# Mutating a minibinder against an esterase

The target is an esterase with this sequence: MSIPYEYSVVLPEGYTEGKRYPALFALHGKGSNEQDMLGLAEPLKNEFILIGIRGDLPMGQGYQYYELRSLGNPIREMFDRAVGRLEAFIEYAAEKYAVDPARRYVLGFSQGAILAMTLALTMGERIKGIVALNGYISDFVKTEYPQRNIMNMSIFISHGEFDPVFPVKIGYETAAYFKNLNDRVIFKTYPSGHEVNGANRRDVMNFLLEDRLTD

The starting minibinder: MDNSEYERVRRERGNEPGITFRRLLRIIRALMDEAIPPSDREGQAARRAFLREVMERFGTDESRMLTPLEVRELIDMFYDFSKENKLDLE

Predicted structure:
Amino acid sequence: MSIPYEYSVVLPEGYTEGKRYPALFALHGKGSNEQDMLGLAEPLKNEFILIGIRGDLPMGQGYQYYELRSLGNPIREMFDRAVGRLEAFIEYAAEKYAVDPARRYVLGFSQGAILAMTLALTMGERIKGIVALNGYISDFVKTEYPQRNIMNMSIFISHGEFDPVFPVKIGYETAAYFKNLNDRVIFKTYPSGHEVNGANRRDVMNFLLEDRLTD
Amino acid sequence: MDNSEYERVRRERGNEPGITFRRLLRIIRALMDEAIPPSDREGQAARRAFLREVMERFGTDESRMLTPLEVRELIDMFYDFSKENKLDLE
């Protein structure tokens, strides 16, 4: 069975098949790559299996998971295909590596955040938590995609106050949507553009390190 | 949060340190540089027209601090420009 994505894995020190580890699946933004996301998640390398997934479509000096018709308007069939492929990949990796199936996390930035939030809804209880950085939740996902139970999912959403790609109001709207679905949503804004600054990153790392210890 | 909660939070934080016009323009210019190749004559003309409009609206003193309302306005102008010109920014 072919795997549709190139990817990189960072295994924790002392990794053994006799243990199960929390796993973080990292999704990059348009034009970026899996190594950038592994760099972002580097402080977790001794506690998590880190898996950076590279988009299968070229984009500039990097990659993307799906193409757009225009800003905020993805080519629908490519988007749907990416969601299905990422879901299959997450299940594949959980069997290939010593992943604890109860402690799988998806982290994404920009395009990756849009996908992470979509995967939260399609995978439900199979995902312990997500981190969504400077993204949005598409209207067609809210109205047309299956909605699994996410009442117990841990959700961290953040947005740059000066983000000129997705104005910060979009971040507030996204957070409001998820807060209607569960009581475990953290939403924060930072004095940054379409980017993740140091304070933002630090809060994300702390969220993941703390959450991995909860039931 | 609904729109009213967003507006309330934004008003309450209006006294926080802002961003200089230069810094916000630098961010926007970098995005346009990435999305509009030098060979795209139509896109480059749109870029120049957009920046001209921004300078007309906000002045040419890039060192000044933008108010929270000015930051919102400039970001909204760029968002509309990006959608109208189908910039590949996500």

Every structure and outcome here is a computer prediction, not a measurement.

## Contacts around the target's Leu71 and Phe162 to Pro167

S82G is predicted to be harmless, with no real gain. The binder's Ser82, in helix 4, only grazes the target's Leu71, and glycine does likewise, while binder Leu89 picks up contact with that leucine. The starting sequence remains the working design, which changes only when a variant scores above it.

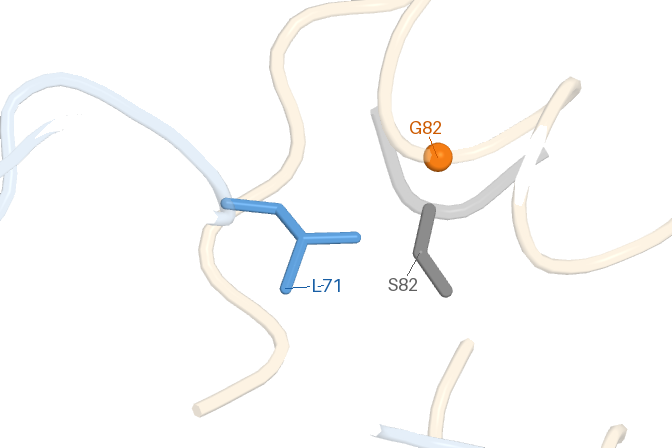
S82G beside target Leu71, with the old side chain in gray, the new one in orange and the target in blue. These views use one predicted model apiece and draw its polar contacts as dashes; only those that persist from model to model count as bonds in the text.

I75M is expected to hurt. The binder's Ile75 sits against the target's Phe162, Asp163 and Pro167. The methionine design yields no reliable pose, so it is only an inference that a compact, branched side chain suits this spot better.

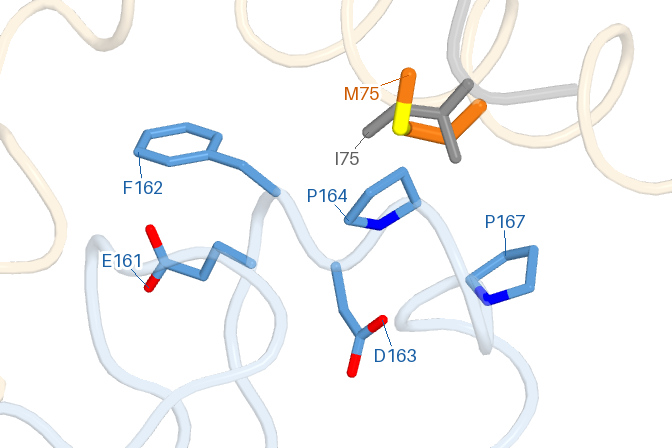
I75M with target Glu161 to Pro164 and Pro167.

F78Y scores below the working design. Binder Phe78 rests on target Pro164. An added hydroxyl may be awkward in that nonpolar contact, but the mutant complex is too uncertain to confirm this.

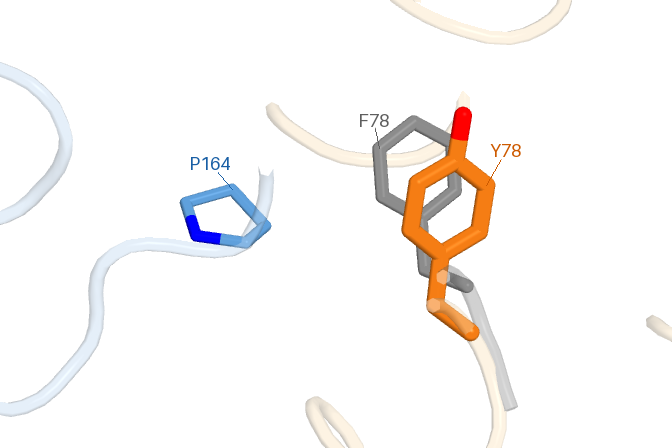
F78Y next to target Pro164.

For I19V, the predicted effect is neutral. Binder Ile19 touches target Phe162, and the shorter valine loses steady contact. Meanwhile binder Arg23 meets Phe162 and binder Glu5 meets target Tyr172, which may compensate. Ile19 stays.

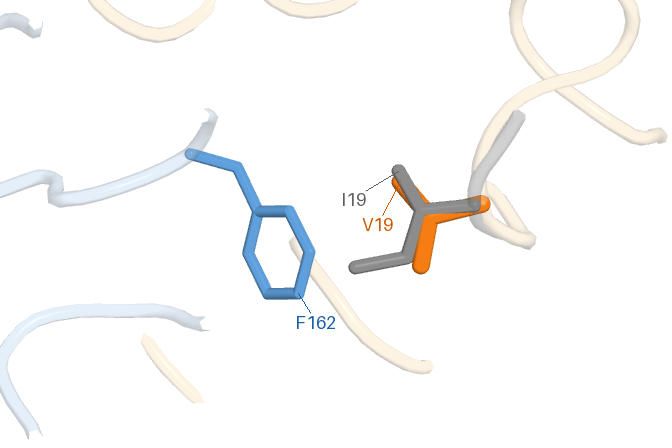
I19V next to target Phe162.

I19L+I75S is predicted to be harmful. Both original isoleucines contact target Phe162, and the mutant cannot be placed with confidence. Serine removes much of the nonpolar surface at binder position 75, a plausible cause, though the leucine could contribute too.

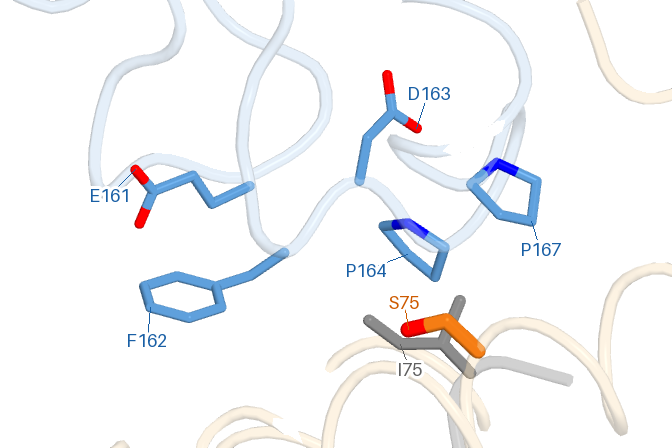
I75S with target Glu161 to Pro164 and Pro167.

## The target's Glu161 and Tyr172, and the binder's tail

With P68R, the predicted effect is strongly positive. Binder Pro68, in helix 4, has no consistent contact with the target, whereas arginine forms a salt bridge with target Glu161. A long, positive side chain reaching that carboxylate is the likely source of the gain. Binder Glu5 also settles against target Tyr172. This becomes the working design.

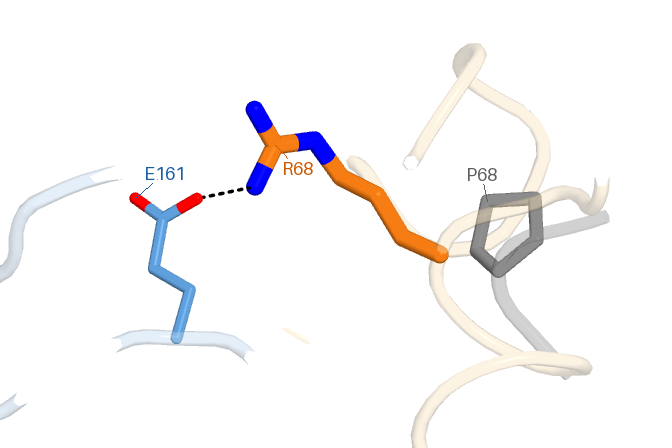
P68R next to target Glu161.

Y6H+L31I is expected to be a much weaker binder. Binder Tyr6 lies against target Lys169 and Tyr172, and histidine keeps only Tyr172. Binder Leu31 covers target Pro164 and Val165, and isoleucine keeps only Pro164. The binder's Met1 and Glu5 also lose their contacts with target Glu173 and Tyr172. Packing thins on two patches at once, so the cost cannot be assigned to either mutation.

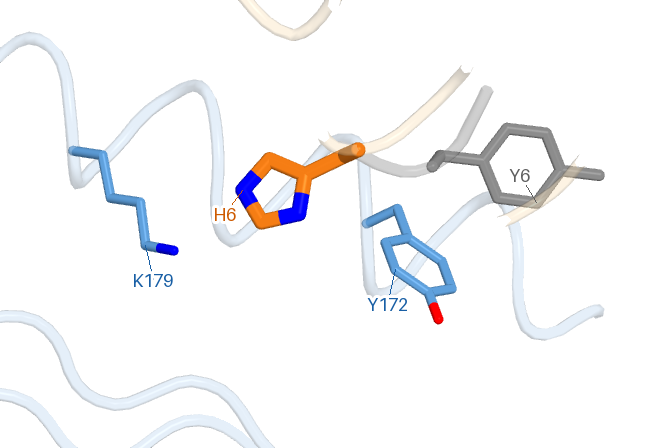
Y6H with target Tyr172 and Lys179, the old binder laid onto the new pose.

L89K+E90L scores below the working design. These tail positions of the binder only brush the target here, before and after mutation. Elsewhere, binder Asp88 loses its salt bridge to target Lys30, and binder Met1 leaves target Glu173. A more positive tail may sit less comfortably beside that lysine, although the light contacts give no firm explanation.

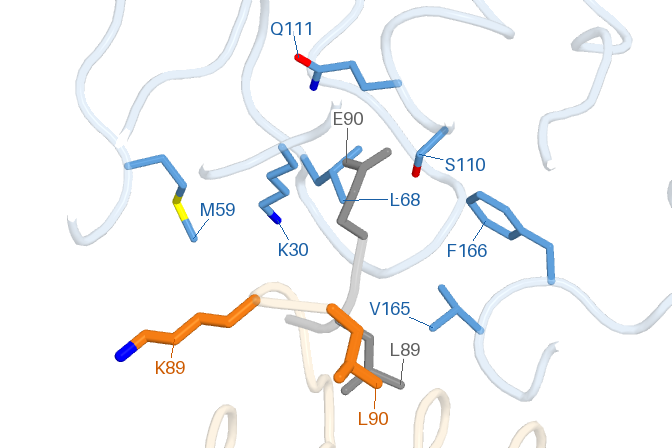
L89K+E90L amid target residues including Lys30, Met59 and Val165.

V71A+R72W is expected to be a much stronger binder. At binder position 71, alanine preserves valine's contact with target Phe162. Binder Arg72 only skims target Val168, while tryptophan packs against it and hydrogen-bonds to the backbone of target Glu161. An indole offers both a broad nonpolar face and an NH donor, which plausibly suits the site, though neither mutation is tested alone. Both join the working design.

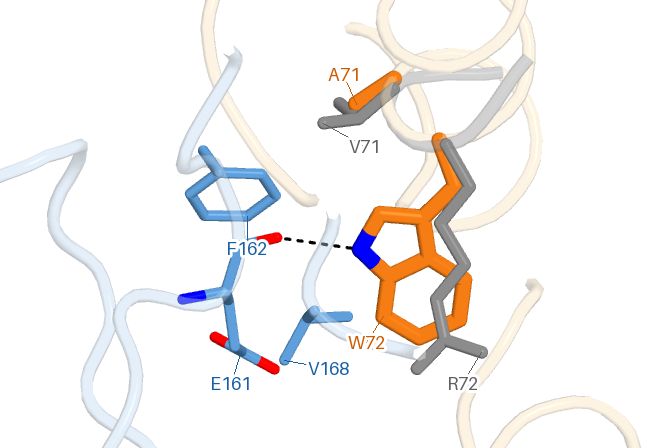
V71A+R72W with target Glu161, Phe162 and Val168.

D88E makes essentially no predicted difference. Either acid at binder position 88 forms a salt bridge with target Lys30, so the tail seems to absorb the extra methylene. The working design keeps aspartate.

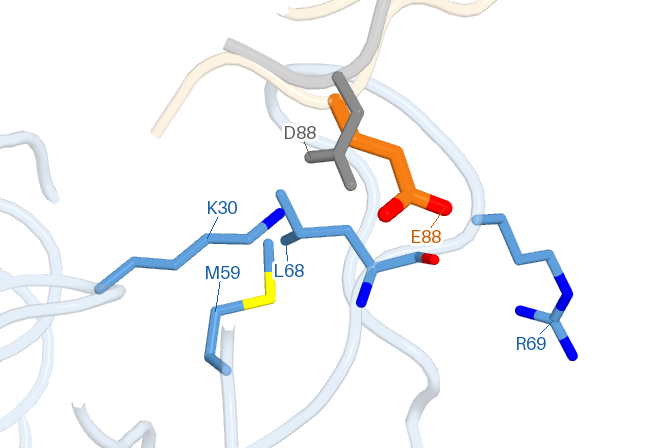
D88E with target Lys30, Met59, Leu68 and Arg69.

The predicted effect of R68H+E90W is negative. Binder His68 leans on target Phe162 in place of arginine's salt bridge to Glu161, which binder Arg13 takes up. Binder Glu90, in the current working design, hydrogen-bonds to target Tyr136 and the Gly72 backbone. Tryptophan gives up those bonds and lies against target Leu71, Tyr136, Val165 and Phe166. Either loss of polar contact could be responsible.

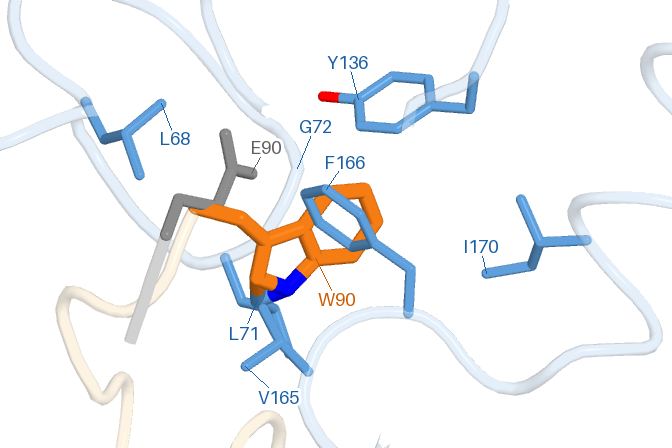
E90W amid target residues including Leu71, Gly72, Tyr136 and Phe166.

G18I+E90D scores about level with the working design and is not kept. Binder Ile18 packs against target Phe162, which glycine hardly reaches. The shorter Asp90 on the binder retains contact with target Phe166 but loses glutamate's hydrogen bonds and its packing with target Leu68 and Leu71. Helix 4 contacts shift as well. Gains and losses may cancel, or both mutations may matter little.

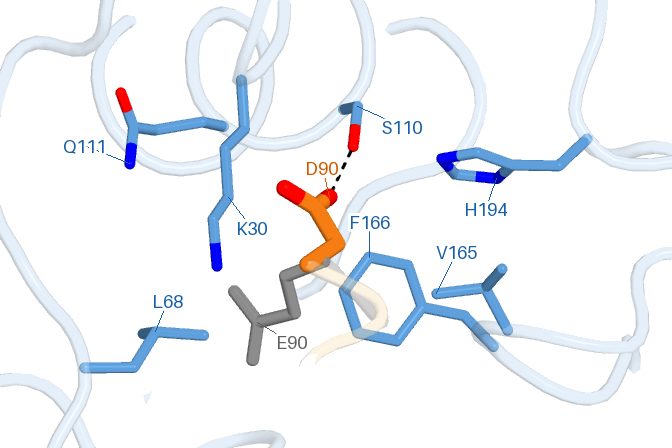
E90D amid target residues including Leu68, Ser110 and Phe166.

## Binder helix 4 along the target's Glu161 loop

L69E+I75Q is expected to hurt. Binder position 69 has no stable target contact with either side chain. Binder Gln75 hydrogen-bonds to the backbone of target Glu161 and Asp163 and still touches Phe162 and Pro167, but loses isoleucine's contact with Pro164. The new bonds may not repay the cost of burying an amide, and Glu69 could have an effect within the binder itself.

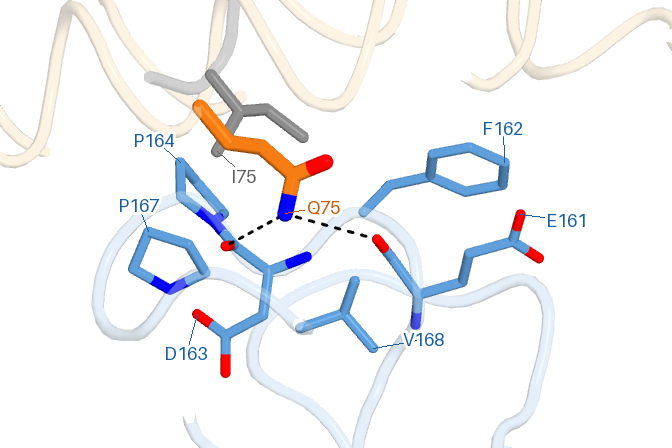
I75Q with target Glu161 to Pro164, Pro167 and Val168.

R68Q is predicted to be harmful. The binder's glutamine rests on target Phe162 and, being neutral, cannot replace arginine's salt bridge to Glu161. Binder Arg13 pairs with that glutamate instead, apparently without making up the loss. As a single mutation, this supports the idea that position 68 needs charge as well as reach.

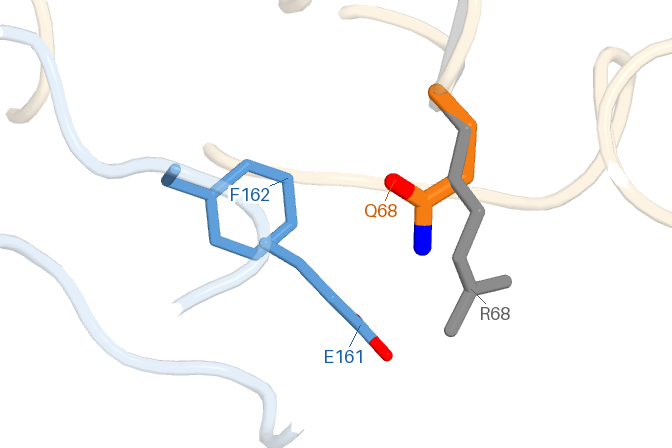
R68Q with target Glu161 and Phe162.

R68F+I75M is expected to be a weaker binder. Binder Phe68 trades the salt bridge for contact with target Phe162. Binder Met75 keeps isoleucine's partners and adds target Glu161 and Asp163, so a wider footprint does not guarantee a better prediction. The outcome fits the earlier results at both positions without separating them.

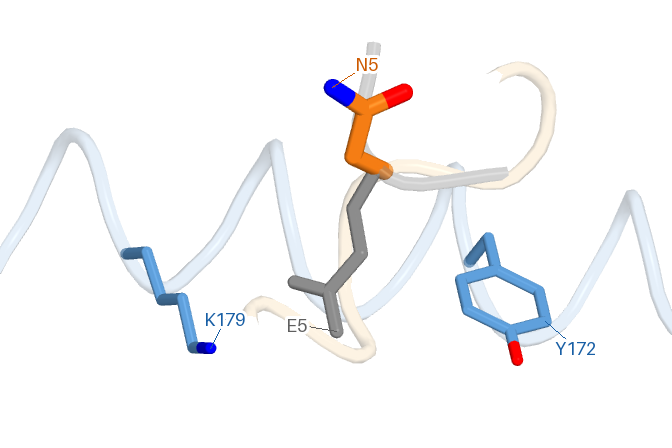
I75M with target Glu161 to Pro164, Pro167 and Val168.

## Binder helices 1 and 2 and the tail

E5N+R23H has a neutral predicted effect. Binder Glu5 touches target Tyr172 and forms a salt bridge with Lys179, whereas asparagine merely grazes the tyrosine. Binder Arg23 has only faint contact with target Glu195, and histidine has no steady partner. Not every salt bridge appears to carry much weight. The working design is unchanged.

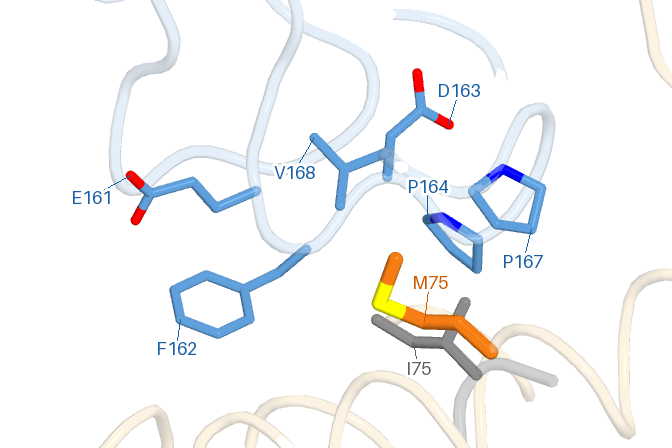
E5N with target Tyr172 and Lys179.

I27M+D88K is predicted to be helpful. Binder Met27 keeps isoleucine's contact with target Pro164 and extends to Gly193. Binder Lys88 gives up the salt bridge to target Lys30, but hydrogen-bonds to it through its own backbone and lies along target Leu68 and Arg69. Nearby, binder Lys86 meets target Ser70, and binder Leu87 forms a backbone-to-backbone hydrogen bond with target Leu71. The gain could come from methionine's reach, a better-seated tail or both, and both mutations are kept.

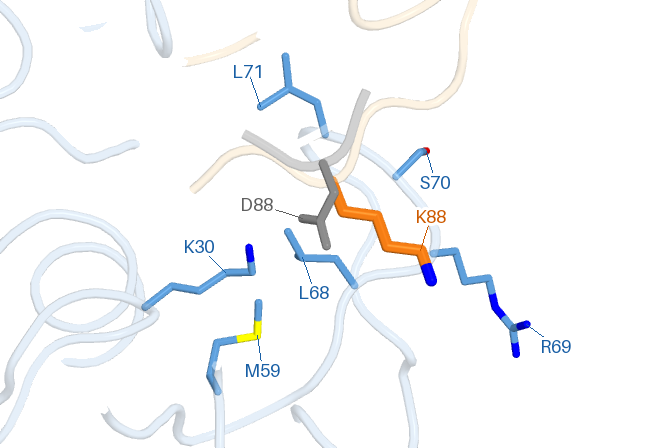
D88K with target Lys30, Met59 and Leu68 to Leu71.

## The whole interface

The best design carries I27M+P68R+V71A+R72W+D88K and is expected to be a much stronger binder than the start.

Its sequence: MDNSEYERVRRERGNEPGITFRRLLRMIRALMDEAIPPSDREGQAARRAFLREVMERFGTDESRMLTRLEAWELIDMFYDFSKENKLKLE

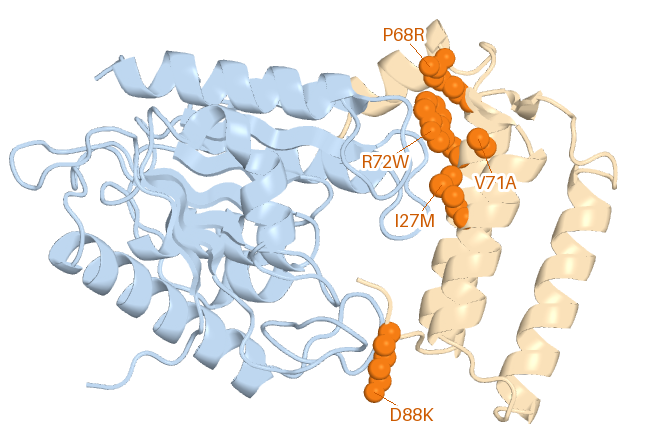
The final complex, with the target in pale blue, the binder in pale orange and side chains that differ from the start as orange spheres.

The predictions favor a binder built around the target's stretch from Glu161 to Val168. At binder position 68 they favor arginine, paired with target Glu161, and every design with a different residue there scores below its arginine counterpart. They also favor Trp72 together with Ala71, with the indole covering target Val168 and bonding to the Glu161 backbone.

The target's Phe162, Pro164 and Pro167 appear to want nonpolar partners, notably the binder's branched Ile75 and aromatic Phe78. Keeping binder Leu31 over target Pro164 and Val165, and binder Tyr6 over target Lys169 and Tyr172, is favored, though they are only tested together. The same caveat applies to binder Met27 and Lys88, and an acid is evidently not required at position 88.

The changes to avoid in the binder, on these predictions, are losing the charge at position 68, putting methionine or a polar residue at 75, and adding a hydroxyl at 78. Large nonpolar residues in place of the acid at 90 also look unpromising, although they, like the polar residues at 75, appear only alongside a second mutation.